# Nanobody mutations against a HipA N-terminal subdomain 1 domain-containing protein

The target was a bacterial HipA N-terminal subdomain 1 domain-containing protein.

Target sequence: MKQAGIFVNDVFCGILTEDEEGFHFAYDKSYLERKDAAPVSPTMPLTQRQYDKEMMFPVFDGLIPEGWLLDIASSSWKINPRDRMSLLMACCKDCIGNISVKPMSHE

Starting nanobody (the binder), numbered sequentially: QVQLQESGGGLVQPGGSLRLSCAASGSNFKDYNRGWYRQDPGKGRELVALIFNDGGTVYAGSVKGRFTISRDNAKNTVYLEMSSLKPEDTAVYYCNANLPGRSRPVEDFWGQGTQVTVSS

Predicted starting complex, target first:
Amino acid sequence: MKQAGIFVNDVFCGILTEDEEGFHFAYDKSYLERKDAAPVSPTMPLTQRQYDKEMMFPVFDGLIPEGWLLDIASSSWKINPRDRMSLLMACCKDCIGNISVKPMSHE
Amino acid sequence: QVQLQESGGGLVQPGGSLRLSCAASGSNFKDYNRGWYRQDPGKGRELVALIFNDGGTVYAGSVKGRFTISRDNAKNTVYLEMSSLKPEDTAVYYCNANLPGRSRPVEDFWGQGTQVTVSS
């Protein structure tokens, strides 16, 4: 099981989890209580706290570099390009933009 | 039945230190993510620190470098070491436990809160 913290504009938004059933995203309770909270994606409105998919959520998958940048990242870190969770945590821990990913431990 | 009990709050001068503890009972919590949140009167709770079930940590920017979260699974307890305390850290502090990675309604377990007051 792999977990990452998801931040929106440096505000803790929720936890992304991968387990044997797939991918799960849960908004943090404190994020839902904010008057300025925006959904991480239009397809994941704040009216539902948890979302489950068999594959990585498109909003987070879109943060992973593509093309030759992905080839360099996967060969440099020796991460299977199909392991979207490990790529997200390796490639996006210092992302600039409104969404950033904080991996568990060591970082 | 899960129960969380905070302790260690109190009155401290600016620049001081406190250690908060949160003892849990009713289950083995090694698989839970544990956290500390704080709340000012009339506002929502905000994350202070989170420790994942594998030991990974996340901090709010306002406390990074000053606060340290840790856990002792043998004692079912999570700690918050607070140093260089500022008046802005004055709040009720709540501990939290959440089981990750489930295809079901997410349920948080909360303590009752402990007051921390930073005042000269």

All structures and binding effects described here were computed rather than measured.

## Round 1: F52Y/N98L

Binder F52, in CDR2, rested against target Q3, A4 and M104, while N98, in CDR3, grazed target R49. The F52Y/N98L variant showed improved predicted binding and became the running best.

Y52 kept those contacts, added target P103 and hydrogen-bonded to the backbone of target G5 and K102. L98 remained peripheral. The new hydroxyl plausibly helped by anchoring the ring, although neither mutation was tested alone.

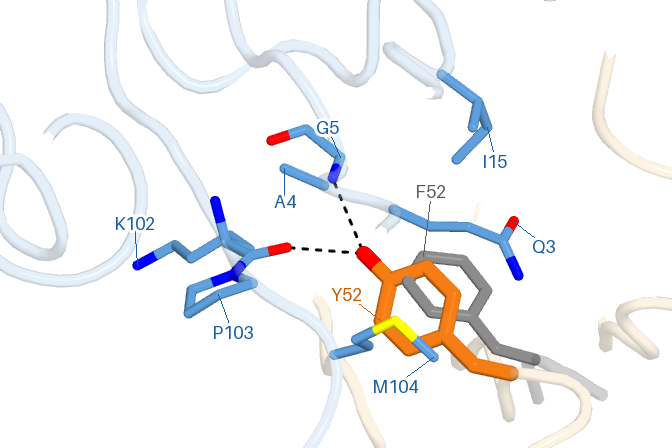
F52Y near target Q3, G5, K102 and M104, with the old side chain gray, the new one orange and target residues blue. Throughout, dashed lines are the polar contacts of just the one model drawn; only those that persist from model to model count as bonds in the text.

## Round 2: Y52A/S103R/D108N

Binder Y52 held the contacts just described. In CDR3, S103 brushed target Q50 and D108 formed a salt bridge with target R49. Neither this variant nor the running best was clearly the better predicted binder, so the running best stayed.

A52 touched only target M104, and N108 lost the salt bridge. New packing may have compensated: binder R103 met target D52, and binder L50 and V58 met target M104.

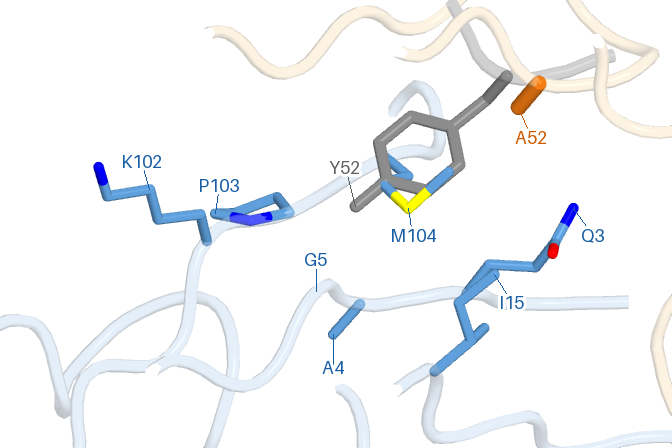
Y52A beside target Q3, G5, K102 and M104.

## Round 3: Y52F/V58R

Binder Y52 bonded to the target backbone, and V58, also in CDR2, lay against target F7 and K102. The variant suffered a large loss of predicted affinity and was set aside.

No reliable binding geometry emerged. Arginine may have been poorly suited to a site beside a phenyl ring and a positively charged lysine, though the Y52 hydroxyl was removed too.

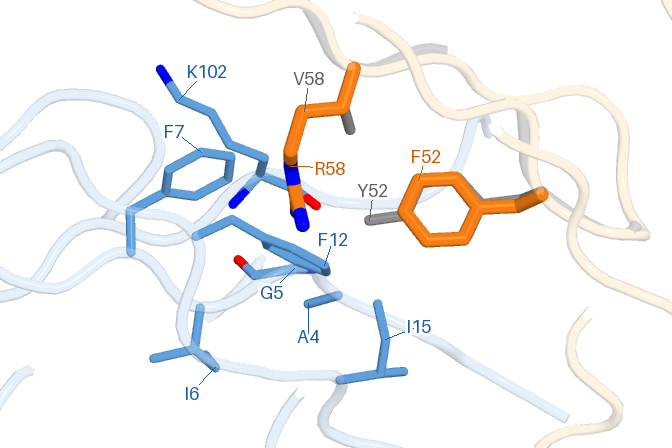
Y52F/V58R laid onto the earlier design's pose, near target G5, F7, F12 and K102.

## Round 4: Y52F/V58N

The same binder residues were changed, Y52 with its backbone bonds and V58 beside target F7 and K102. Predicted engagement with the target faded, and the running best was retained.

F52 touched only target Q3 and A4. N58 stayed against target K102 and hydrogen-bonded to the target P103 backbone, but left target F7. That bond apparently did not repay the lost packing and tyrosine bonds.

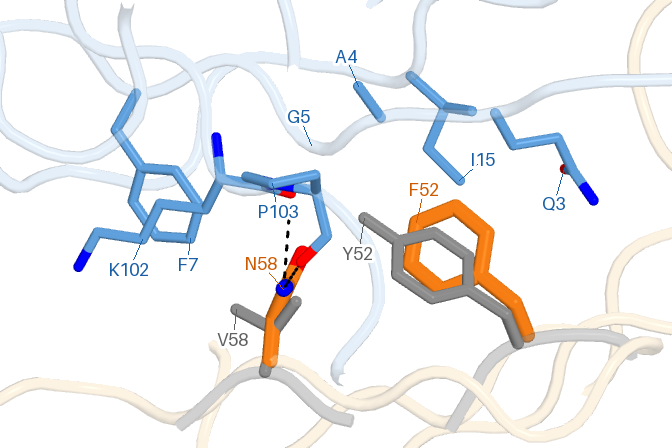
Y52F/V58N near target Q3, A4, F7, K102 and P103.

## Round 5: Y52H/V58T/L98G

Binder Y52 and V58 shared contact with target K102, while L98 lay at the edge of target R49. For predicted binding, the combination was strongly detrimental and was dropped.

H52 hydrogen-bonded to target Q3 instead of the backbone, T58 left target F7 for M104, and G98 made no lasting contact. Binder N53 also lost its bond to target Q3. Smaller, more polar CDR2 side chains probably covered this surface less well.

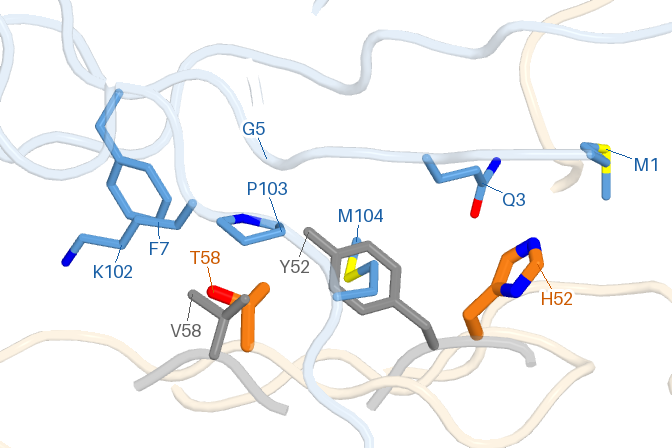
Y52H/V58T near target Q3, F7, K102 and M104.

## Round 6: V58L/P100Y/G101Y/S103H

Binder V58 touched target F7 and K102. In CDR3, P100 lay against target M1 and Q3, the G101 backbone bonded to target Q50, and S103 brushed that same residue. Following these mutations, the complex was predicted to be more stable, and the variant became the running best.

The binder shifted on the target. L58 contacted target G5, F7, F12, K102 and M104, while H103 hydrogen-bonded to target D19 and lay against H24. Y100 made only glancing contact and Y101 nothing persistent. Binder D54 gained a bond to target H106, whereas N33 and N53 lost theirs to target Q3 and Y52 no longer bonded to the backbone. Fuller hydrophobic packing and the new histidine bond likely outweighed these losses, but the contributions could not be separated.

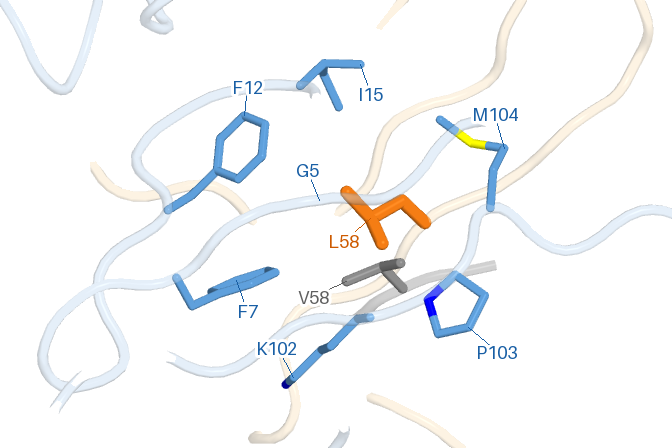
V58L among target G5, F7, F12, K102 and M104.

## Round 7: Y52H/D54F/L98F/R104Q

Binder Y52 now touched target Q3 and M104, D54 bonded to target H106, and L98 grazed target R49. Binder R104 lay against target Q50 and formed a salt bridge with target D52. The variant showed greatly reduced predicted binding and was discarded.

H52 bonded to target Q3, F54 met target M1 and F98 met target I15. However, the H106 bond and D52 salt bridge disappeared, and binder P105 left target A26 and R49. The added aromatic contacts seemingly could not replace them.

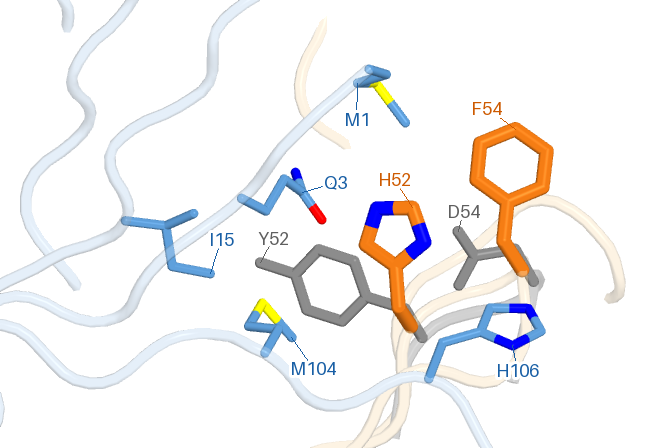
Y52H/D54F near target M1, Q3, M104 and H106.

## Round 8: N33F/H103Y

Binder N33, in CDR1, had no persistent contact, while H103 bonded to target D19 and lay against H24. Of the two designs, the running best was the better predicted binder and was kept.

F33 only skimmed target Q3 and M104, and binder Y52 lost its packing on both. Y103 spread over target M1, T17, D19 and H24 and bonded through its backbone to target Q50, but lacked the D19 hydrogen bond. Either loss could have contributed.

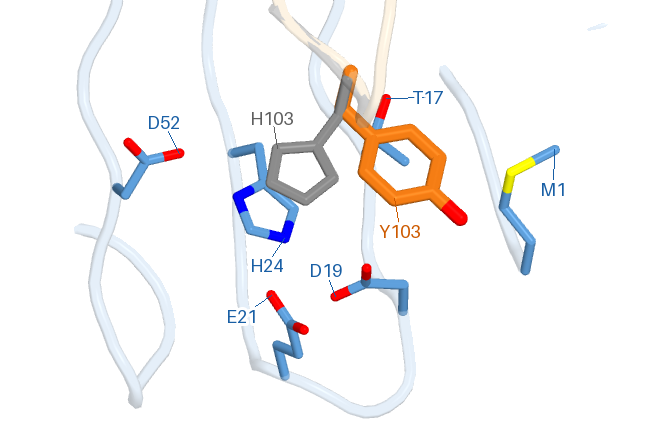
H103Y near target M1, T17, D19 and H24.

## Round 9: H103L/D108E

Binder H103 bonded to target D19, while D108 touched target K29 and paired with R49. The variant lost predicted affinity and was not carried forward.

L103 lay against target T17, D19 and H24 and made a backbone bond to target Q50, but its side chain could not hydrogen-bond. E108 preserved the salt bridge without the K29 contact. The missing D19 bond was again a plausible cause.

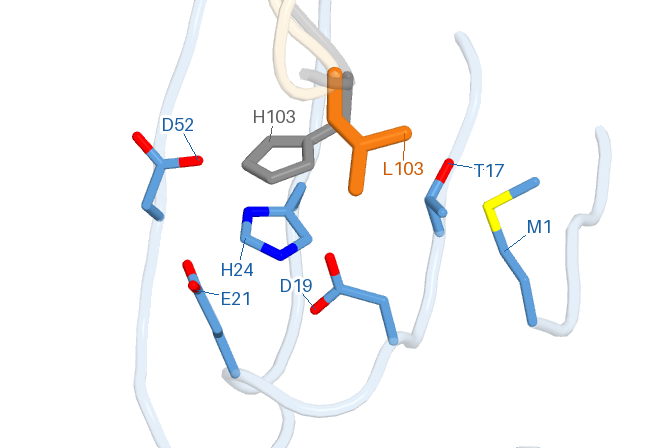
H103L near target T17, D19 and H24.

## Round 10: Y52F/N53R/Y101F/H103F

Binder Y52 touched target Q3 and M104, and H103 bonded to target D19. Binder N53 and Y101 had no lasting contacts. Modelled engagement weakened, leaving the running best in place.

F52 kept its neighbors and added target I15, while R53 and F101 remained unengaged. F103 packed much as tyrosine had, also without the D19 bond. Together, rounds 8 to 10 suggested that hydrogen bonding mattered more here than bulk.

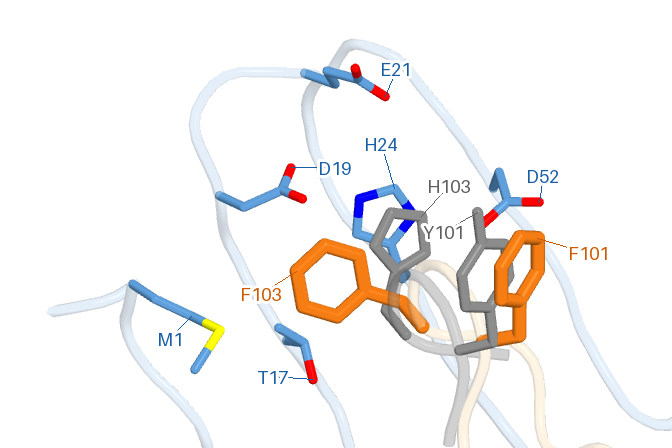
H103F/Y101F with target M1, T17, D19 and H24.

## Round 11: Y59G/P105G/D108V

Binder Y59, in CDR2, skimmed target F7 and K102. P105, in CDR3, sat against target A26, R49 and Q50, and D108 paired with target R49. These mutations were highly detrimental to predicted binding and were rejected.

The variant could not be placed reliably on the target. Replacing rigid proline with glycine may have loosened CDR3 as well as removing packing. The salt bridge alone was an unlikely explanation, since round 2 had tolerated its loss.

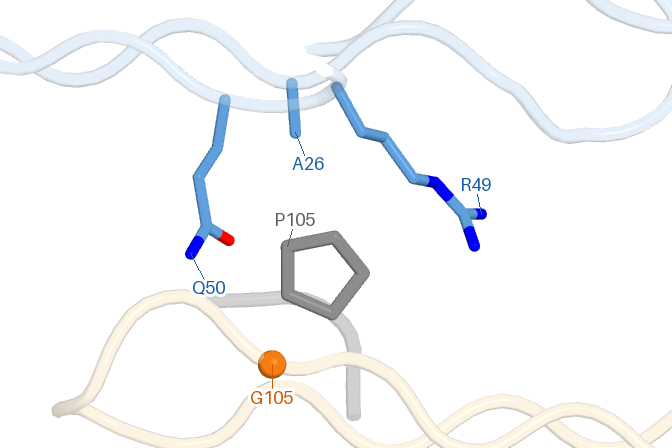
P105G laid onto the earlier design's pose, beside target A26, R49 and Q50.

## Round 12: T57I/Y100W/R104Y/D108S

Binder T57, in CDR2, formed a backbone-to-backbone hydrogen bond with target S105, and Y100 brushed target I15 and A26. Binder R104 and D108 paired with target D52 and R49, respectively. After these mutations, the complex was predicted to be far less stable, and the running best stood.

The modelled arrangement was too uncertain to assign contacts. Removing both charged side chains probably weakened the hold of CDR3, although the other mutations may have contributed.

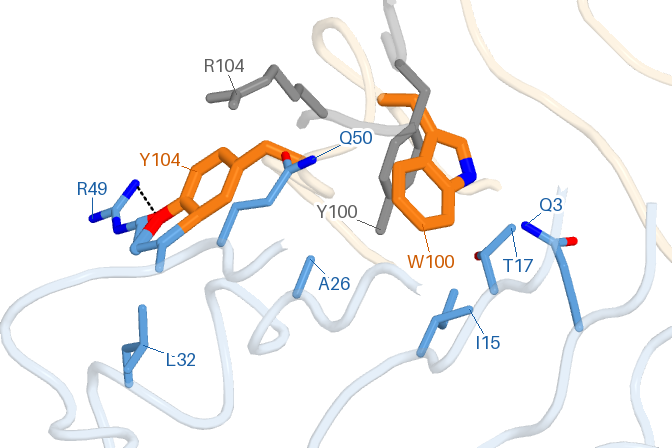
R104Y/Y100W near target I15, A26, R49 and Q50.

## Round 13: L50G/D54S/G55F/Y59T

In CDR2, binder L50 touched target F12 and D54 bonded to target H106. G55 grazed target S105 and H106, and Y59 grazed target F7 and K102. The variant showed sharply reduced predicted binding and was dropped.

G50 and S54 lost steady contact, while F55 and T59 stayed marginal. Binder Y52 also left target Q3, and L58 left target K102. CDR2 appeared to have given up both hydrophobic and polar support without replacement.

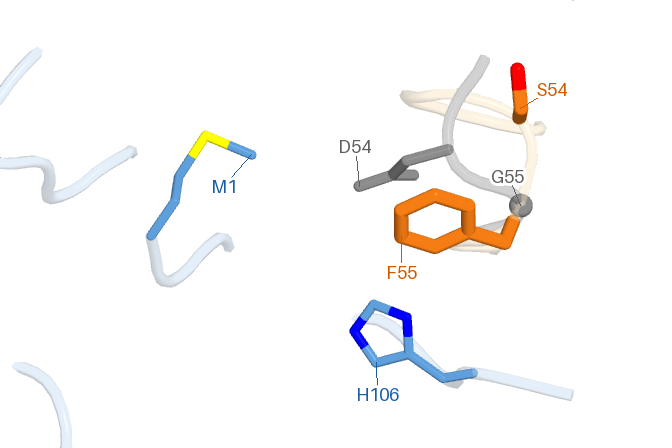
G55F/D54S near target M1 and H106.

## Round 14: G55V/T57L/L98Y/Y100F

Binder G55 skimmed target S105 and H106, and T57 bonded to the target S105 backbone. L98 brushed target R49, and Y100 brushed target I15 and A26. The running best was by far the better predicted binder of the two and was retained.

V55 met target H106, L57 kept the backbone bond and reached target E107, Y98 grazed target I15, and F100 packed against target A26. Meanwhile, binder L50, D54 and D108 lost their links to target F12, H106 and K29, respectively. Replacing glycine may have strained the CDR2 turn, but the contacts did not fully explain so large a decline.

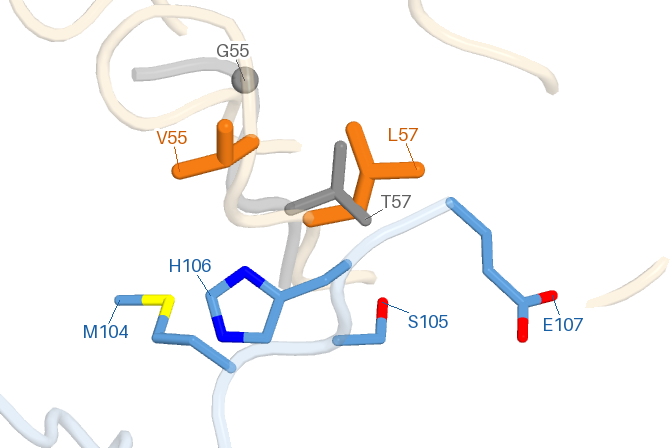
T57L/G55V beside target M104, S105, H106 and E107.

## Round 15: Y52I/L58A/H103Y

Binder Y52 touched target Q3 and M104, L58 occupied the patch around target F7 and F12, and H103 bonded to target D19. Predicted affinity fell steeply, and the variant was set aside.

No dependable model of the complex was obtained. Alanine was probably too small to fill the leucine site, compounding a histidine replacement already associated with a loss in round 8.

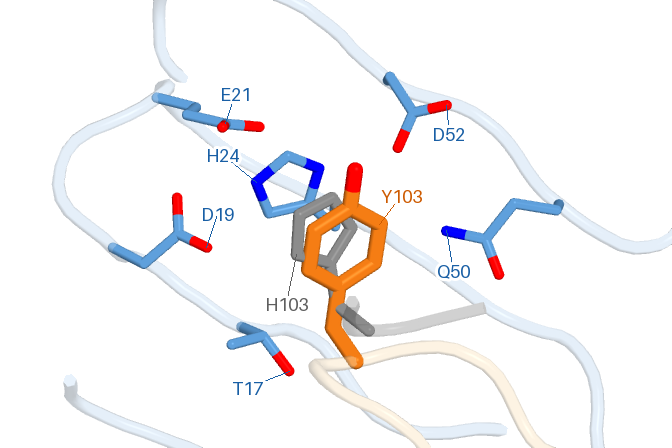
H103Y near target T17, D19, H24 and Q50.

## Round 16: G56R/L58D/L98M/R104P

Binder G56, in CDR2, skimmed target M104, S105 and H106, and L98 skimmed target R49. L58 covered the patch around target F7 and F12, and R104 paired with target D52. Predicted engagement faded markedly, so the running best was unchanged.

The binder's position was unresolved. Aspartate would have put charge on a largely hydrophobic patch, and proline would have removed a salt bridge while constraining CDR3. Either could have been disruptive.

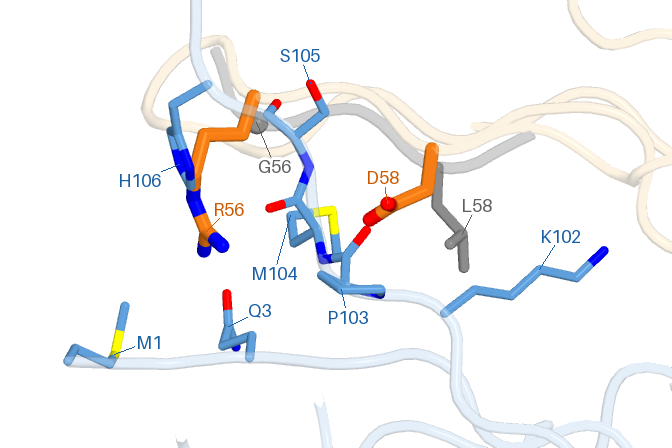
L58D/G56R laid onto the earlier design's pose, near target K102, M104, S105 and H106.

## Round 17: N28T/N33F/N53S

Binder N28 and N33, in CDR1, and N53, in CDR2, all lacked persistent target contacts. For predicted binding, the combination was beneficial, and it became the running best.

F33 settled against target I15 and M104, while T28 and S53 remained unengaged. Binder Y52 exchanged target M104 for M1, and binder R104 gained a salt bridge with target E21. Covering nonpolar surface with F33 plausibly helped. Because N33F had made only glancing contact in the weaker round 8 variant, any benefit seemed to depend on the accompanying residues.

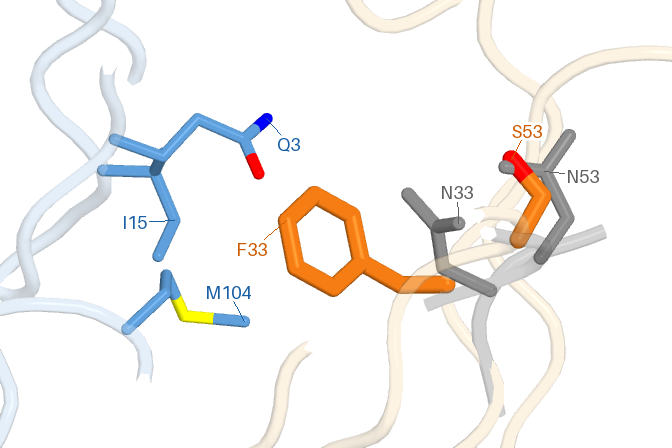
N33F/N53S near target Q3, I15 and M104.

## The resulting design

The round 17 variant was the overall best, combining the mutations from rounds 1, 6 and 17. It was predicted to bind far better than the starting nanobody, and its interface was modelled with confidence.

Final sequence: QVQLQESGGGLVQPGGSLRLSCAASGSTFKDYFRGWYRQDPGKGRELVALIYSDGGTLYAGSVKGRFTISRDNAKNTVYLEMSSLKPEDTAVYYCNALLYYRHRPVEDFWGQGTQVTVSS

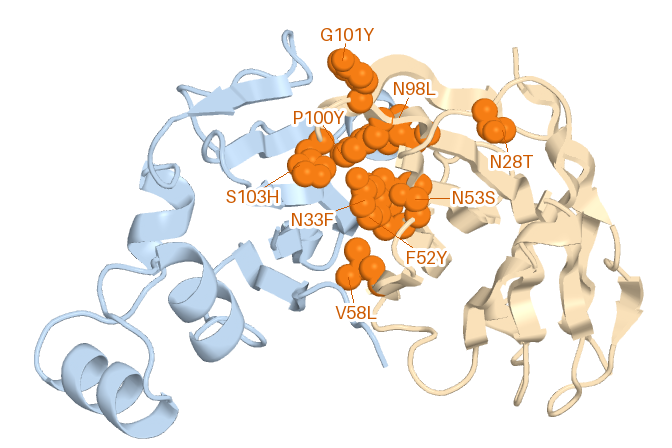
The whole final complex, with the target pale blue, the binder pale orange and side chains that differ from the start as orange spheres.

## What the predictions favored

Most mutations were tested in groups, so these preferences remained inferences. On one side of the interface, the predictions favored hydrophobic coverage: binder L58 among target G5, F7, F12, K102 and M104, L47 and L50 against target F12, and F33 against target I15 and M104. Binder Y52 lay against target M1 and Q3, although an early variant had tolerated alanine there. Binder D54 and T57 added hydrogen bonds to target H106 and S105.

In CDR3, the predictions favored matched polar groups. Binder H103 hydrogen-bonded to target D19, R102 paired with target E21, R104 with target E21 and D52, and D108 with target R49. Binder P105 supplied compact packing against target A26, R49 and Q50, while framework Y37 bonded to target D28.

Variants fared worse in the predictions when they placed small, polar or charged residues at binder position 58, replaced H103 with larger aromatics or leucine, removed the charge at 54 or 104, or put glycine at 50 or 105. Extra contacts at the margins generally did not make up for losing these interactions.